User: What surface does this nanobody cover on its target, a bacterial transglycosylase SLT domain-containing protein?

Target: MVEVEYDLGCSLNVPDKLLTWCDLIITHAGKYNIDPYLVAAVMLQESGGQPDVVSVSGAIGLMQIMPKDGIAASFLCANGPCFAERPSTQELLDPEFNINFGTRMLAGHIEKYGSVRDALKAYGPYDVGYYYADI

Starting nanobody: QVQLVESGGGLVQPGGSLRLSCVASGFTFSRSVMNWFRQAPGKEREFVAGVGSSSKSTYYADSVKGRFTVSRDDAKNTVYLQMNSLKPEDTGVYYCKRWDIDSRAFLWGQGTQVTVSS

Structure prediction before any mutation:
Amino acid sequence: MVEVEYDLGCSLNVPDKLLTWCDLIITHAGKYNIDPYLVAAVMLQESGGQPDVVSVSGAIGLMQIMPKDGIAASFLCANGPCFAERPSTQELLDPEFNINFGTRMLAGHIEKYGSVRDALKAYGPYDVGYYYADI
Amino acid sequence: QVQLVESGGGLVQPGGSLRLSCVASGFTFSRSVMNWFRQAPGKEREFVAGVGSSSKSTYYADSVKGRFTVSRDDAKNTVYLQMNSLKPEDTGVYYCKRWDIDSRAFLWGQGTQVTVSS
């Protein structure tokens, strides 16, 4: 073999935008025993792999998680702010923290709803099954 | 097909140390994230530590930070877990886990027993 394995790179077949996050995706998907391609698909859809994205509704970072502060603090539910128990914006701007929290949420949805499709609907605003198939 | 084999477990007193190894074997040349999990009797498996495709990317559960160190030797297809300042709560079966790109699945080893008791 010529030029063998000078850089083995990412063990996921993902778009270049996500290569920086490859090890984190695999680690945290493994931690919660879910498919890393599912985490990658959600990340691509939510932020395109950009760790500092803030949505118009106040969702933060790679996995687009609503924080307890910022714009998200203005959303009120019956017993006070809807997201009062969420991490801070500062915590969620850290890529590892964001991926860990978002992956745990996704895994929890899969357990609660018993299917990947229903978990993705609960996580995002529309059917992401198409995006999962593209990865 | 890649297989994972853990070794280095045993009986140790509180405050002691052990070094676990996880050797990958098979016909794959891929480097991958390697994770350590443990399972205490009557509990579910829990994440312990992980090392990314580079040795600088390491991750730890809060319960083991500062006491455990994960490392890798890619020439030997081996990941190590150095466990220091062991506590009875660290008792359990320790597993390594690897993502396999070809089978699109996580692979588990068979585990190695660690027992910390006085």

Expert: It covers a helical face running from target D23 to K31, the loop from L8 to N13, and a patch around P36 and Y37. Numbering is sequential along each chain, not an antibody scheme. Every structure and binding outcome here is computed, not measured.

User: With the starting design as the reference, does S53N do anything to binding at all?

Expert: Not really, it's predicted to be neutral. Binder S53, in CDR2, hydrogen-bonds to target D23 through both backbone and side chain. Asparagine keeps only the backbone bond and rests against target G9. Elsewhere, binder R104 loses its salt bridge to target D35, and binder Y59 leaves target T27. The serine hydroxyl appears replaceable.

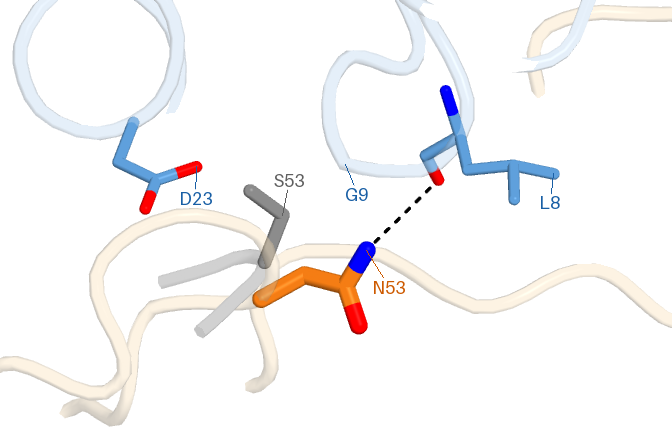
S53N near target L8, G9 and D23, with the old side chain gray, the new one orange and target residues blue. Throughout, dashed lines are the polar contacts of just the one model drawn; only those that persist from model to model count as bonds in the text.

User: Does S32F+F106H strengthen how the binder holds onto the target?

Expert: No, predicted binding gets far weaker, and no reliable pose emerges. In the reference, CDR1's S32 only grazes target S11, while CDR3's F106 lies against target A29, G30 and P36. A more polar histidine may suit that nonpolar patch poorly, but this mutant can't separate the two mutations.

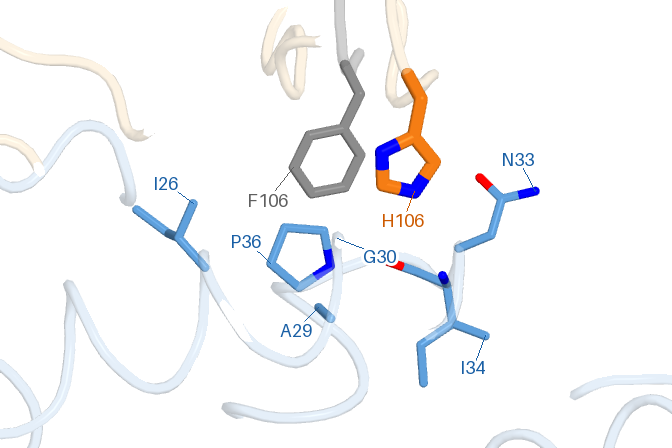
F106H beside target I26, A29, G30, N33, I34 and P36.

User: Does F29L+G52P reduce the binder's affinity for the target?

Expert: Yes, predicted affinity falls sharply, and the model can't place the binder with confidence. Binder F29 only brushes target E5, and binder G52 target D23, so lost contacts explain little. Proline might distort CDR2, or leucine might unsettle CDR1.

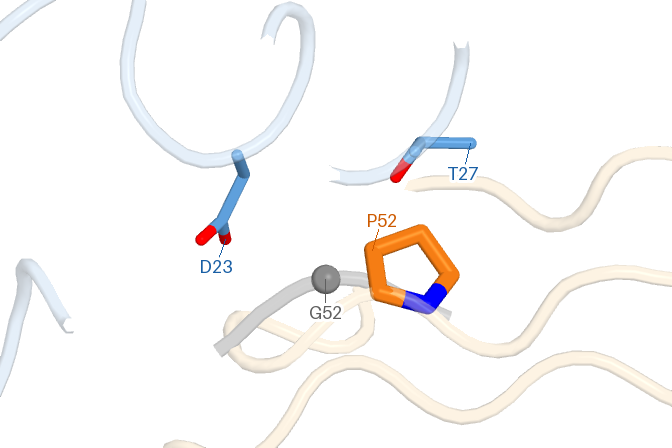
G52P with target D23 and T27.

User: Does binding get worse or better with F29Y+V33D?

Expert: Most likely neither, going by the prediction. In CDR1, the new Y29 settles against target S11. Binder V33 sits on target D23, I26 and T27; aspartate gives up T27 and brings a negative charge close to D23. Binder R31 also loses its backbone bond to target S11, and binder W99 its contact with target I26. Gains and losses may be cancelling.

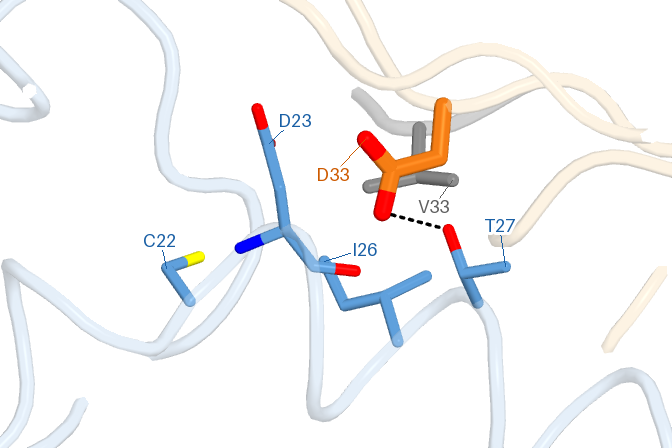
V33D among target C22, D23, I26 and T27.

User: Does S53A+Y59L have any effect on binding?

Expert: Hardly any is predicted, so the reference stays. Binder A53 keeps the backbone bond to target D23 and touches target G9, again suggesting that the hydroxyl is optional. In CDR2, Y59 spans target L24, T27 and E96, whereas leucine reaches only E96. Binder V33 also slips off target T27, yet the combination is tolerated.

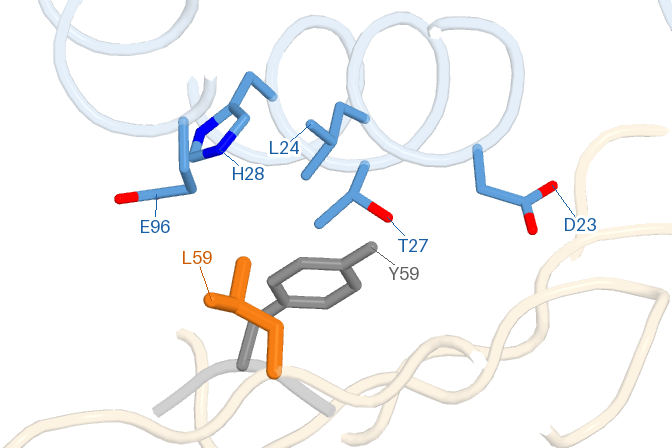
Y59L with target D23, L24, T27, H28 and E96.

User: Does F29Y alone strengthen the binder's hold?

Expert: Yes, it strengthens predicted binding, and this mutant becomes the reference. Where phenylalanine skims target E5, tyrosine lies against target S11, a polar loop residue that plausibly suits a hydroxyl-bearing ring. Binder N35 gains a hydrogen bond to target T27's backbone, although binder R31 loses its bond to S11 and binder F47 leaves T27. In hindsight, V33D probably offset this benefit.

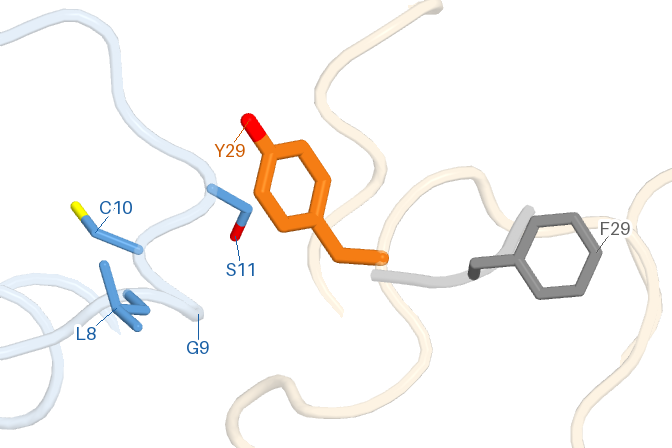
F29Y near target L8, G9, C10 and S11, with the earlier binder overlaid on the mutant's pose.

User: Does R104Y reduce affinity?

Expert: Yes, predicted affinity drops steeply, leaving no trustworthy pose. In the current reference, CDR3's R104 simply rests on target Y37, which doesn't explain so large a loss. It does pair with target D35 in the starting design, so a flexible, positive side chain may suit this spot better than a rigid, neutral ring.

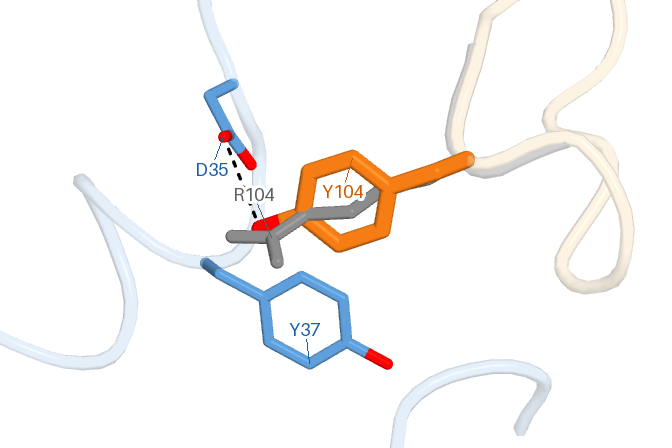
R104Y next to target D35 and Y37.

User: Is binding worse or better with N35R+S53Q?

Expert: Much worse, most likely: the prediction finds no convincing pose. In the reference, binder N35 hydrogen-bonds to target T27's backbone, and binder S53 to target D23. Both replacements are longer and could crowd the helix. Position 53 tolerates asparagine and alanine, which casts some suspicion on the arginine, but neither mutation is isolated.

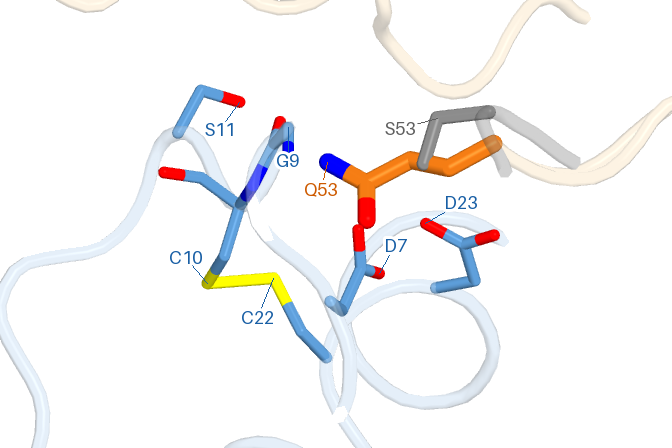
S53Q with target D7, G9, C10, S11, C22 and D23, the mutant overlaid on the reference pose.

User: Does I101Y do anything to binding?

Expert: Yes, it's predicted to strengthen it, and the mutation joins F29Y in the reference. CDR3's I101 contacts target S11 and L12; tyrosine keeps those and extends to N13. Binder Y29 also gains a hydrogen bond to target C10's backbone. The longer side chain seems to cover more of this loop.

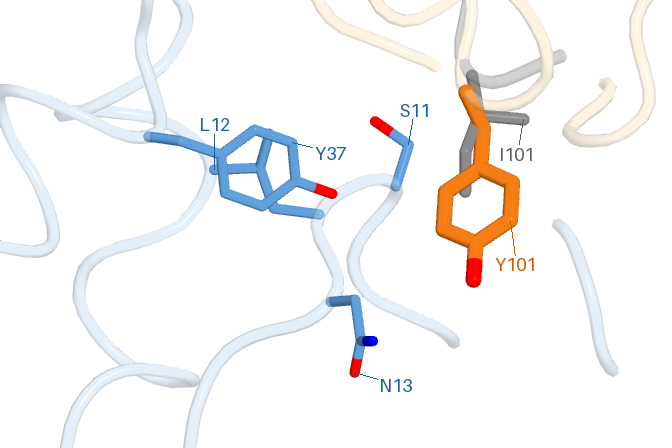
I101Y alongside target S11, L12, N13 and Y37.

User: Does Y59D tighten the binder's grip?

Expert: No, binding is expected to weaken. Binder D59 forms a salt bridge with target K31 but abandons the tyrosine's contacts with target L24, T27 and E96. The charge pair apparently can't repay the lost packing, perhaps because water competes for both charges.

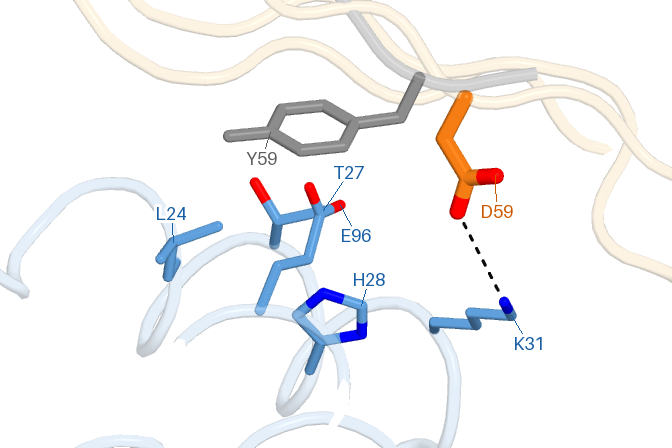
Y59D with target L24, T27, H28, K31 and E96.

User: Does S30D+N35L lower affinity?

Expert: No, it raises predicted affinity, and both mutations carry forward into the reference. In CDR1, S30 hydrogen-bonds to target D7, while aspartate has no lasting target contact. Binder L35 trades asparagine's bond to target T27's backbone for packing on target G30, which binder K97 stops packing against. Glycine leaves the helix surface open, so leucine may fit well there, but the credit belongs to the pair.

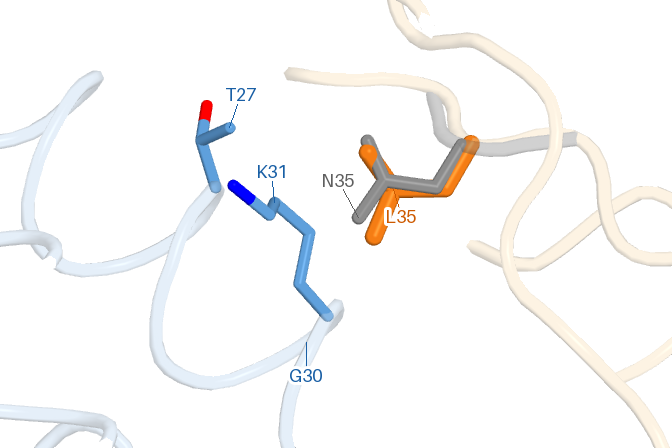
N35L beside target T27, G30 and K31.

User: Does binding get worse or better with V33Y?

Expert: Worse, according to the prediction. Binder V33 nestles against target D23, I26 and T27, whereas tyrosine retains only I26. The ring is probably too large for a spot that a compact, branched side chain fills.

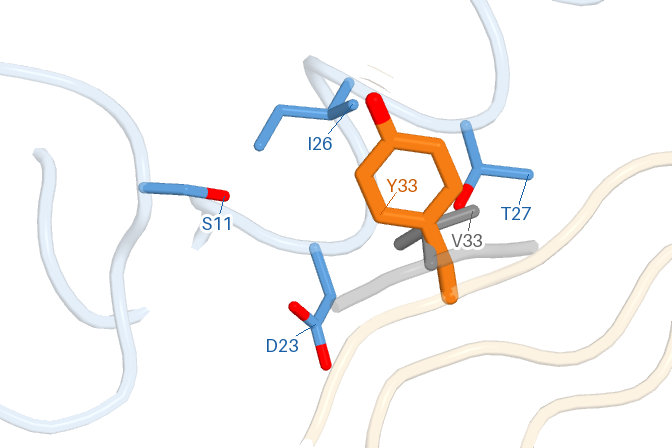
V33Y near target S11, D23, I26 and T27.

User: Does F106K affect binding at all?

Expert: Yes, it's predicted to weaken it greatly, with no dependable pose. Binder F106 now covers target I26, A29, G30 and P36. Lysine would replace a broad hydrophobic ring with a charge on a largely nonpolar surface. That also makes histidine a plausible culprit in S32F+F106H.

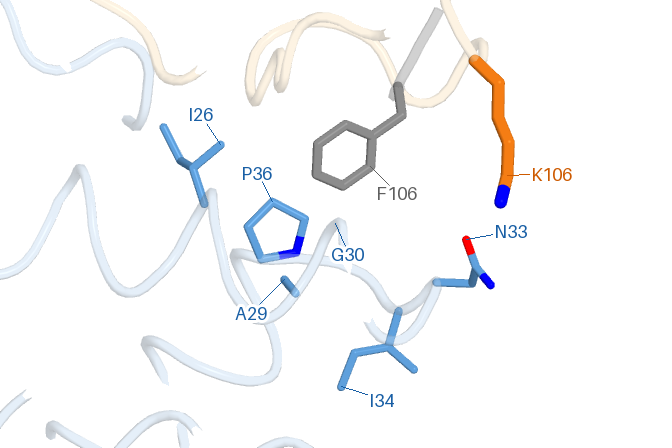
F106K with target I26, A29, G30, N33, I34 and P36, the mutant overlaid on the reference pose.

User: Does Y59V+K97Y strengthen binding?

Expert: No, modelled binding gets weaker. Binder V59 only skims target T27, H28, K31 and E96, losing the tyrosine's firm packing. In CDR3, K97 hydrogen-bonds to target N33 and the backbone of G30; tyrosine keeps the N33 bond but merely leans on G30. Either mutation could be responsible.

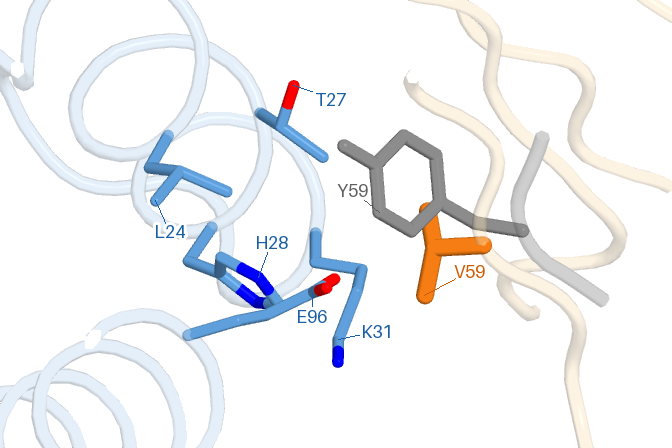
Y59V with target L24, T27, H28, K31 and E96.

User: Does S32Y reduce affinity?

Expert: No, predicted affinity stays about the same, and the reference stands. Binder S32 grazes target S11 and I26, and tyrosine finds no steady partner. Elsewhere, binder Y59 shifts from target L24 to H28, binder W99 picks up target I26, and binder R104 leaves target Y37. A ring seems tolerated at 32, further implicating F106H in the earlier pair.

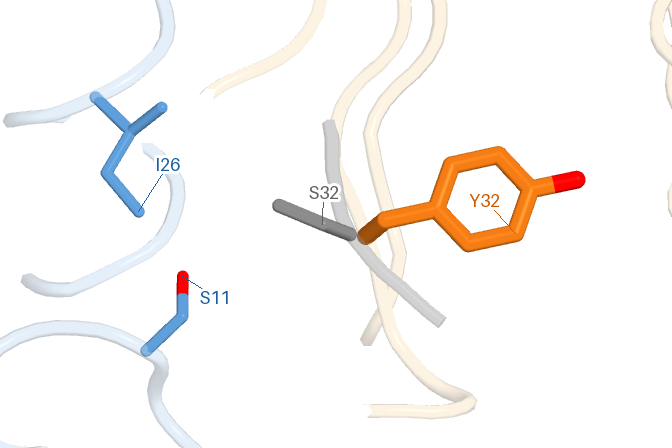
S32Y near target S11 and I26.

User: Which design comes out best overall?

Expert: The one carrying F29Y+S30D+N35L+I101Y. It has a confidently modelled interface and is predicted to bind far better than the starting nanobody.

Its sequence: QVQLVESGGGLVQPGGSLRLSCVASGFTYDRSVMLWFRQAPGKEREFVAGVGSSSKSTYYADSVKGRFTVSRDDAKNTVYLQMNSLKPEDTGVYYCKRWDYDSRAFLWGQGTQVTVSS

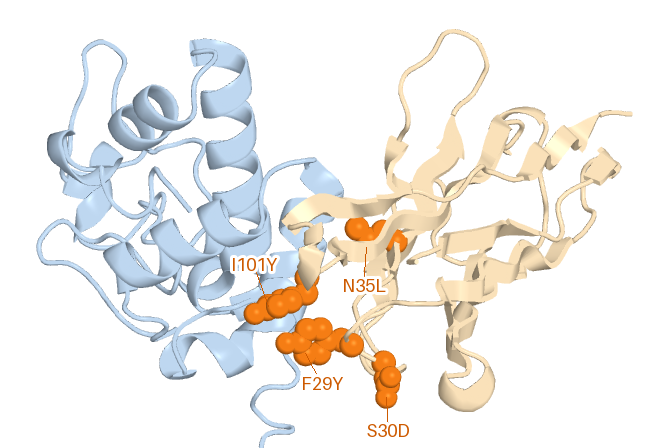
The final complex, with the target pale blue, the binder pale orange and side chains that differ from the start as orange spheres.

User: So what does this target want from a binder?

Expert: Along the target's C10 to N13 loop, the predictions favor tyrosines at binder 29 and 101, which offer both packing and polar groups. Binder W99, never varied, links that loop to target P36 and Y37.

On the helical face, they favor compact valine at binder 33 and hydrophobic phenylalanine at 106, with leucine at 35 supported only alongside D30. Binder Y59 spans target L24, T27 and E96, though leucine is tolerated together with S53A. The unvaried framework residues F37 and F47 rest on target K31.

For polar contacts, they favor keeping binder R104 near target D35 and Y37, binder K97 by target G30 and N33, and a small residue at 53 whose backbone bonds to target D23.

They disfavor lysine at binder 106, tyrosine at 33 or 104, aspartate at 59 and probably aspartate at 33. F29L+G52P, S32F+F106H, N35R+S53Q and Y59V+K97Y also fare poorly in the predictions, though blame within each pair remains uncertain.